Student: The target is Curlin from Dothideomycetes, possibly just one domain of it: MKTAIIFTTLLAAFVAANPVKVEQRQTRKLSIPSPSIVAHLLGTTRVLLARDDNDTAVQANIPADGSRVSIRNNFGNLGNPVQANRGNIVSGSGSCRVFRDAGATQQVGGTLNSNGNSVSFGGLVNLNNGVIICQ

The starting nanobody, numbered sequentially along its chain, is: QVQLVESGGGLVQPRGSLRLSCAASGFTVSTYPMSWYRQAPGKEREMVSTILRKRVYINYSDSVKGRFTISRDNAKNTVYLHMNSLKPEDTAVYYCNAQRGDKNPWGQGTQVTVSS

Tutor: All the structures and effects we discuss are a structural model's predictions, plausible but untested by experiment.

Student: What does p.Ile58Pro do in the nanobody's CDR2?

Tutor: It brings a large predicted loss against the starting design, our reference, and leaves no reliable pose. Ile58 has no steady target contact, so the effect may be indirect: proline lacks a backbone NH and could distort CDR2.

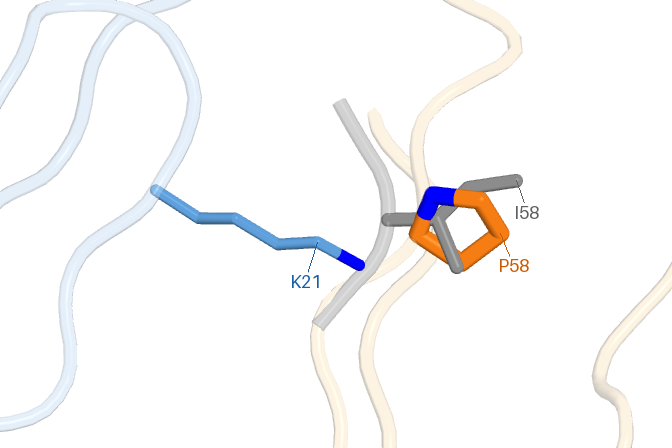
p.Ile58Pro on the reference pose near target Lys21, with the old side chain gray, the new one orange and target residues blue. Each close-up shows one of several predicted models, with close polar atoms joined by dashes; the description keeps to bonds found in a majority of the models.

Student: And next door, p.Tyr57His?

Tutor: Another large predicted loss. Tyr57 rests against target Ala57 and makes a backbone hydrogen bond with target Asp55. Histidine is smaller and might fit less well, but the model cannot place this variant confidently.

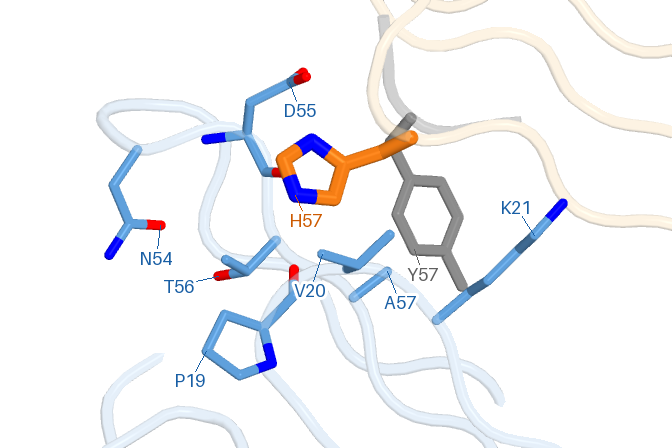
p.Tyr57His on the reference pose, with target Asp55, Thr56 and Ala57.

Student: How about p.Lys54Arg in CDR2 with p.Asn104Thr in CDR3?

Tutor: The predicted loss is large, with no dependable pose. Lys54 hydrogen-bonds to target Asp53 and Asp55, and Asn104 lies against target Asn117 and Ser118. Both mutations keep the general chemistry but change shape, and either could be responsible.

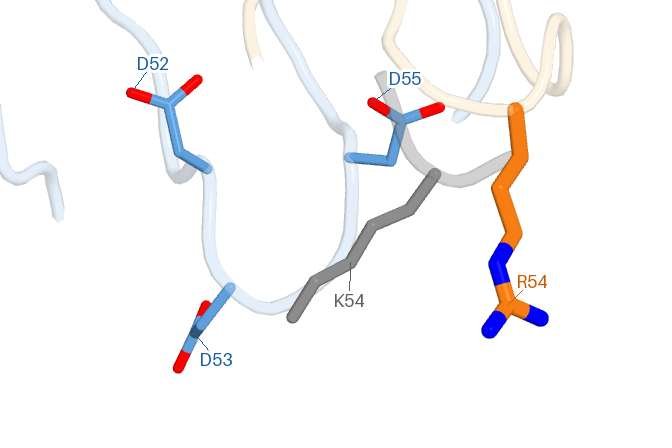
p.Lys54Arg on the reference pose, with target Asp52, Asp53 and Asp55.

Student: What about p.Pro33Leu in CDR1 plus p.Leu52Ile in CDR2?

Tutor: They give a large predicted loss. In the reference, Pro33 touches target Arg86, and Leu52 sits on target Asp55 and Thr56. The variant finds no convincing pose, and this pair alone cannot separate the two effects.

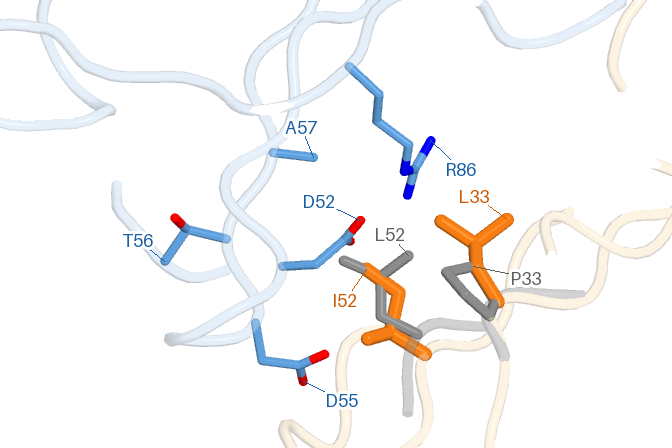
p.Pro33Leu and p.Leu52Ile on the reference pose, with target Asp55, Thr56 and Arg86.

Student: And p.Leu52Glu with p.Ile58Val?

Tutor: Again a large predicted loss, without a trustworthy pose. Glutamate would put negative charge beside target Asp55, so repulsion is plausible, though trimming Ile58 may also contribute.

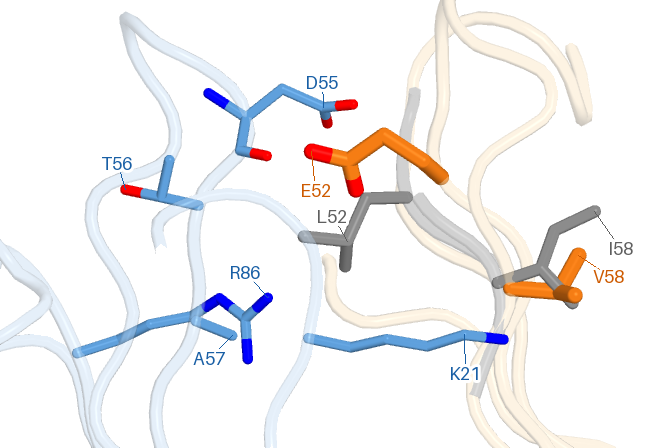
p.Leu52Glu and p.Ile58Val on the reference pose, with target Asp55 and Thr56.

Student: What happens with p.Pro33Phe and, in CDR3, p.Lys103Glu?

Tutor: This is a large predicted gain, and it becomes the reference. Where proline reached only target Arg86, the phenyl ring also covers target Asp55 and Thr56. The pose shifts: Gly101 gains a backbone hydrogen bond to target Asp52 and Asn104 bonds to target Asn117, while Tyr37 leaves target Gly116 and Tyr57 loosens from target Ala57. Position 103 has no steady contact either way. The ring's broader packing is a tempting explanation, but the gain belongs to the pair.

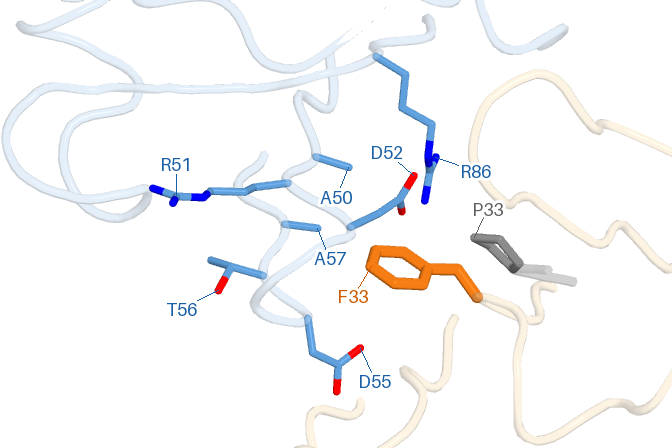
p.Pro33Phe with target Asp55, Thr56 and Arg86.

Student: From there, what do p.Phe33Trp and p.Asn104Ser do?

Tutor: They cause a large predicted loss. Tryptophan touches more of the target, adding Ala50, Ala57 and hydrogen bonds to its Asp52 and Asp55. However, binder Arg53 and Arg55 lose their backbone bonds to target Asp55, and Asn59 loses its bond to target Gln59. Ser104 bonds to the backbone of target Ser118 instead of to Asn117. The bigger ring may displace CDR2, though serine could share the blame.

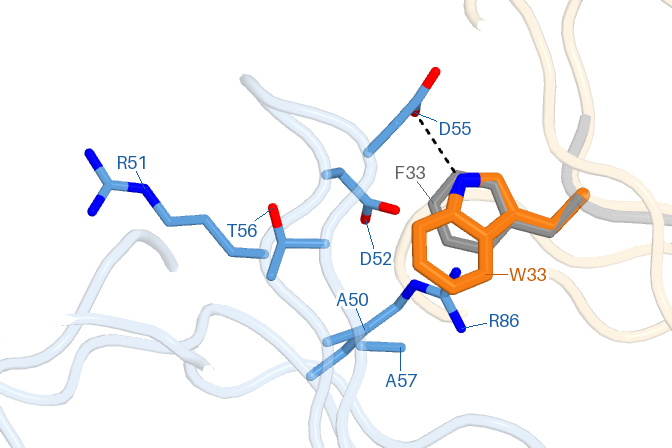
p.Phe33Trp with target Ala50, Asp52, Asp55 and Arg86, the old binder overlaid on the new pose.

Student: How does CDR3 take p.Arg100Phe with p.Asn104Phe?

Tutor: With a large predicted loss and an unresolved pose. Arg100 only grazes target Asp52 and Arg86. Asn104 hydrogen-bonds to target Asn117, which a phenyl side chain cannot do, so this polar loop may be a poor home for it.

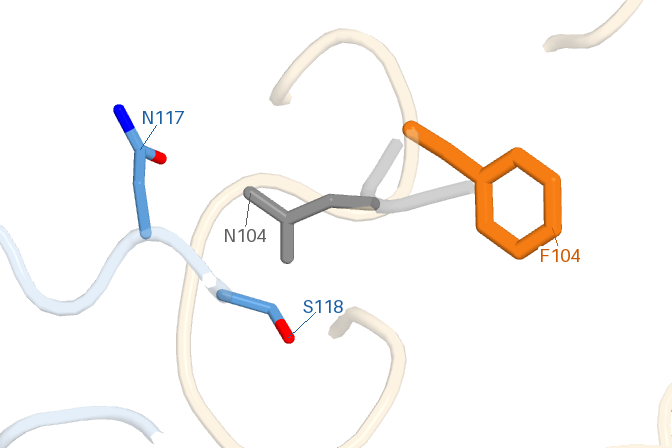
p.Asn104Phe on the reference pose, with target Asn117 and Ser118.

Student: And p.Arg55Ile in CDR2?

Tutor: A large predicted loss follows, with no reliable placement. Binder Arg55 bonds to the backbone of target Asn54, and both bonds to and leans on target Asp55. Isoleucine is branched and uncharged, which probably suits this acidic stretch less well.

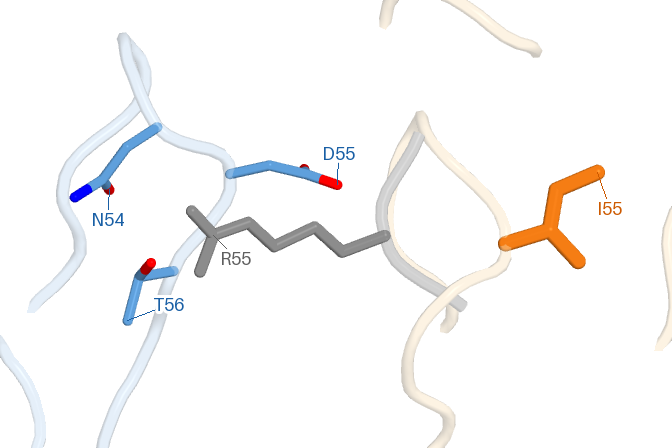
p.Arg55Ile on the reference pose, with target Asn54, Asp55 and Thr56.

Student: What of p.Phe33Met with p.Arg53Lys in CDR2?

Tutor: The result is a large predicted loss. Methionine keeps only target Arg86 of the ring's three partners. Lysine retains the hydrogen bonds to target Asp52 and Asp55 but lacks arginine's salt bridge to Asp55. CDR3 also drops bonds to target Asp52, Arg86 and Asn117. Either mutation could be loosening the interface.

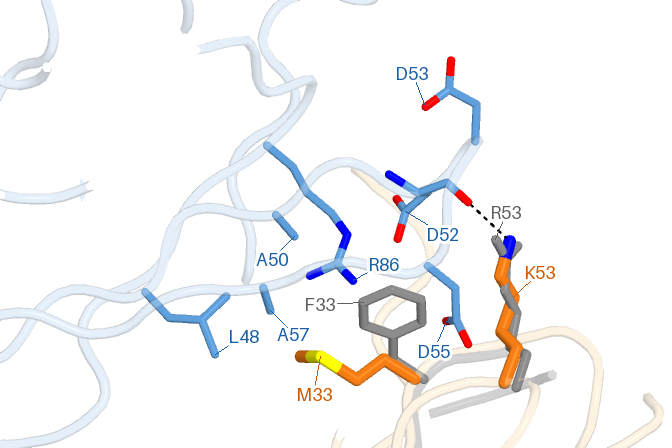
p.Phe33Met and p.Arg53Lys with target Asp52, Asp55 and Arg86.

Student: What does p.Tyr57Asp do?

Tutor: It produces a large predicted loss. Tyr57 now only brushes target Ala57, and aspartate makes no steady contact. Phe33 and Arg53 gain some packing, but Asn59 loses target Gln59, Arg55 eases off target Asp55, and framework Glu44 leaves target Gly92. Negative charge near target Asp55 may be the problem.

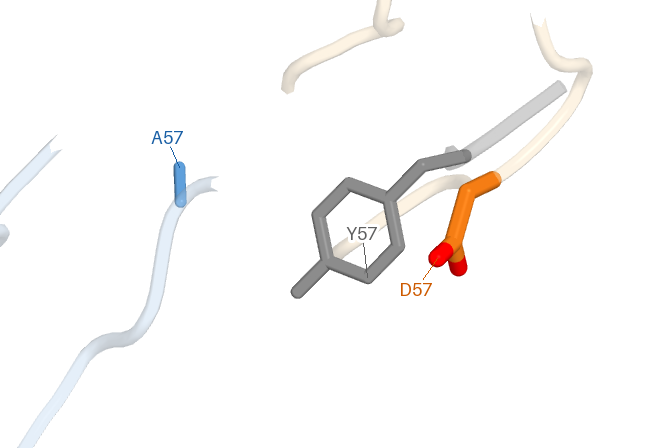
p.Tyr57Asp with target Ala57.

Student: And p.Tyr57Asn?

Tutor: A clear predicted gain, making this the new reference. Asn57 hydrogen-bonds to target Asp55. Arg53 now packs against that aspartate and Gln99 against target Arg86, although Arg55 gives up its Asp55 contacts. Asparagine is about the size of aspartate but neutral and able to donate a hydrogen bond, which probably explains the contrast. Histidine can donate too, but failed on the starting design, so geometry or context may also matter.

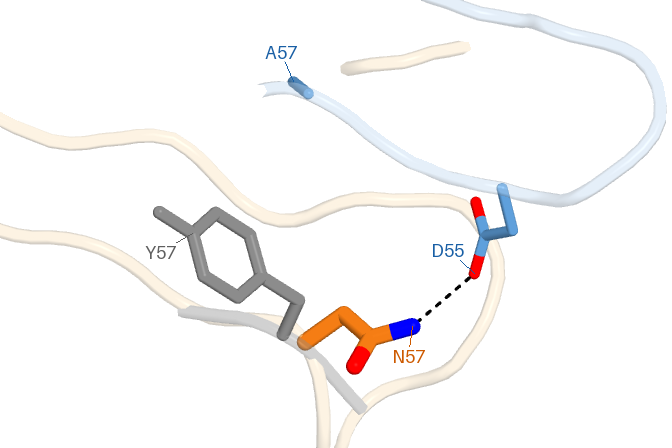
p.Tyr57Asn with target Asp55 and Ala57.

Student: Further along CDR2, how does p.Asn59His fare?

Tutor: The prediction is essentially unchanged, so the reference keeps Asn59. Histidine preserves the bond to target Gln59 and adds packing and a hydrogen bond at target Ala57, while Gln99 loses its packing on target Arg86. These changes may cancel out.

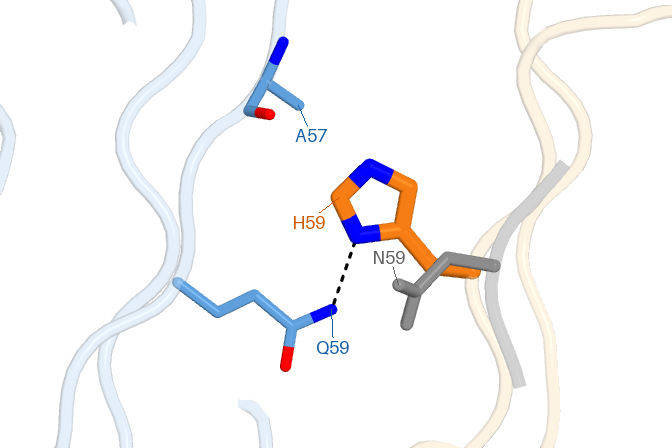
p.Asn59His with target Ala57 and Gln59.

Student: What about p.Gln99Trp in CDR3?

Tutor: That gives a large predicted loss, and the pose becomes uncertain. Gln99 lies against target Arg86 and Ser118 and hydrogen-bonds to the arginine. Tryptophan lacks the amide oxygen that can accept such a bond, and may be too bulky.

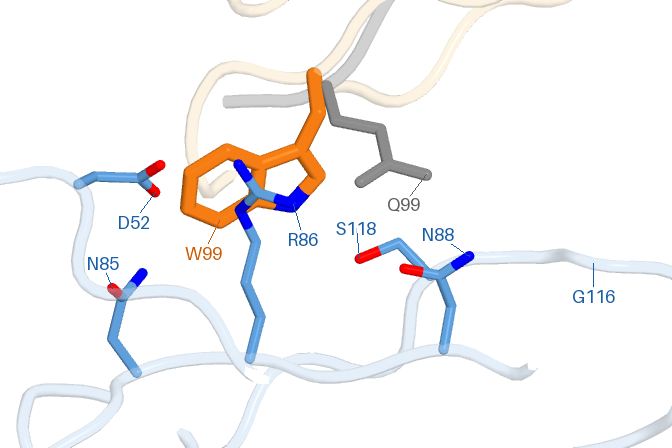
p.Gln99Trp on the reference pose, with target Arg86, Asn88 and Ser118.

Student: And p.Phe33Gly with p.Gly101Asn?

Tutor: Together they bring a large predicted loss, with no credible pose. Glycine removes the ring that now spans target Ala50, Asp55, Thr56 and Arg86. Adding a side chain at 101 could also disturb its backbone bond to target Asp52.

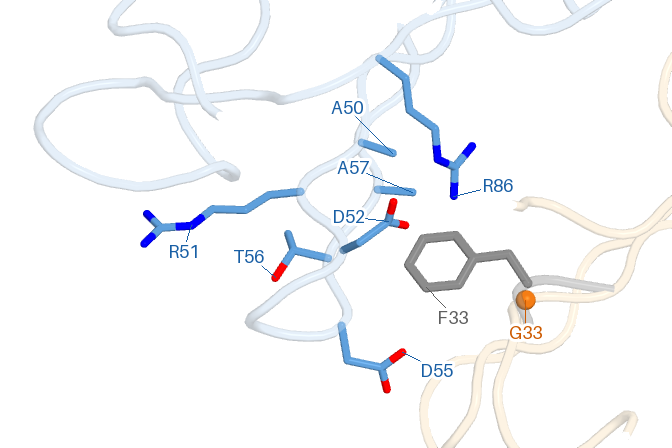
p.Phe33Gly on the reference pose, with target Ala50, Asp55, Thr56 and Arg86.

Student: How do p.Arg100Leu and p.Asp102Phe compare with the reference?

Tutor: They show a large predicted loss and no settled pose. Arg100 has only glancing contacts, while Asp102 hydrogen-bonds to target Ser120. Two hydrophobic side chains could cost that bond or reshape CDR3.

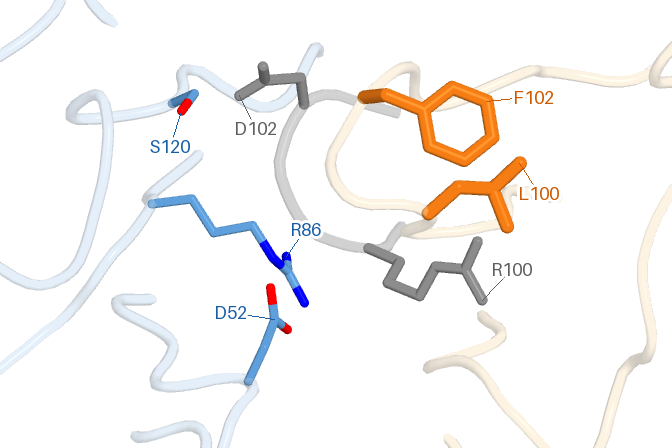
p.Arg100Leu and p.Asp102Phe on the reference pose, with target Asp52, Arg86 and Ser120.

Student: What does p.Leu52Ile do by itself?

Tutor: Even alone it is a large predicted loss, leaving no reliable pose. Isoleucine matches leucine in size but branches closer to the backbone, so the fit against target Asp55 and Thr56 seems to depend on shape. That may also account for its earlier loss alongside p.Pro33Leu.

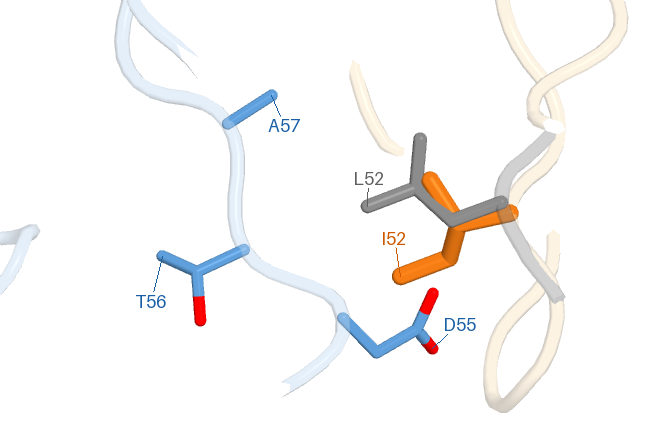
p.Leu52Ile on the reference pose, with target Asp55, Thr56 and Ala57.

Student: And p.Arg53His with p.Gln99Arg?

Tutor: The model gives a large predicted loss and cannot position the binder confidently. Histidine, shorter and mostly neutral, is unlikely to keep Arg53's salt bridge to target Asp55. Arg99 would face target Arg86 with like charge where glutamine had a hydrogen bond. Either could be enough.

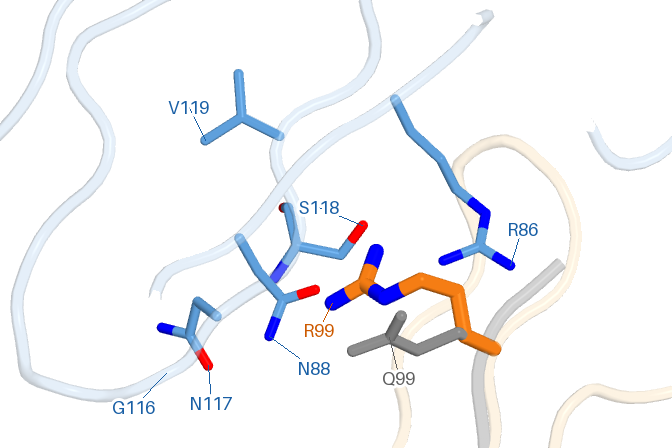
p.Gln99Arg on the reference pose, with target Arg86, Asn88 and Ser118.

Student: Which design comes out best overall?

Tutor: The one carrying p.Pro33Phe, p.Tyr57Asn and p.Lys103Glu, a large predicted gain over the start, with a confidently modelled interface: QVQLVESGGGLVQPRGSLRLSCAASGFTVSTYFMSWYRQAPGKEREMVSTILRKRVNINYSDSVKGRFTISRDNAKNTVYLHMNSLKPEDTAVYYCNAQRGDENPWGQGTQVTVSS

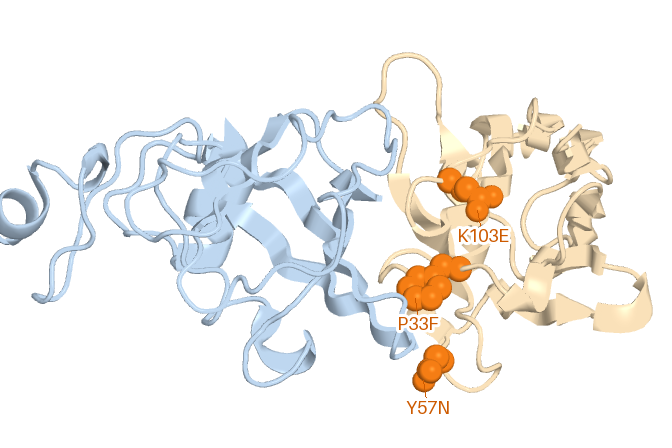
The final complex, target pale blue and binder pale orange, with side chains that differ from the start as orange spheres.

Student: So what does this target want from a binder?

Tutor: The predictions favor a close fit around target Asp55. The binder surrounds it with Phe33, which reaches across to target Arg86, Leu52 for packing, Arg53 for a salt bridge, the Lys54 backbone, and Asn57 as a small neutral donor. Position 59 accepts asparagine or histidine opposite target Gln59.

In CDR3 they favor small or polar residues: Gln99 against target Arg86, Gly101 at target Asp52, Asp102 at target Ser120 and Asn104 at target Asn117. Most of these changed only in pairs, so their individual importance is less certain. The framework contributes too, with Tyr37 at target Asn88, Met47 at target Val90 and Trp106 at target Gly116 and Asn117, though no variant tests these.

The predictions argue against negative charge near target Asp55, isoleucine at binder positions 52 or 55, proline at 58, and bulky hydrophobic replacements in CDR3. Extra contacts at one position are no guarantee of a predicted gain when hydrogen bonds elsewhere are lost.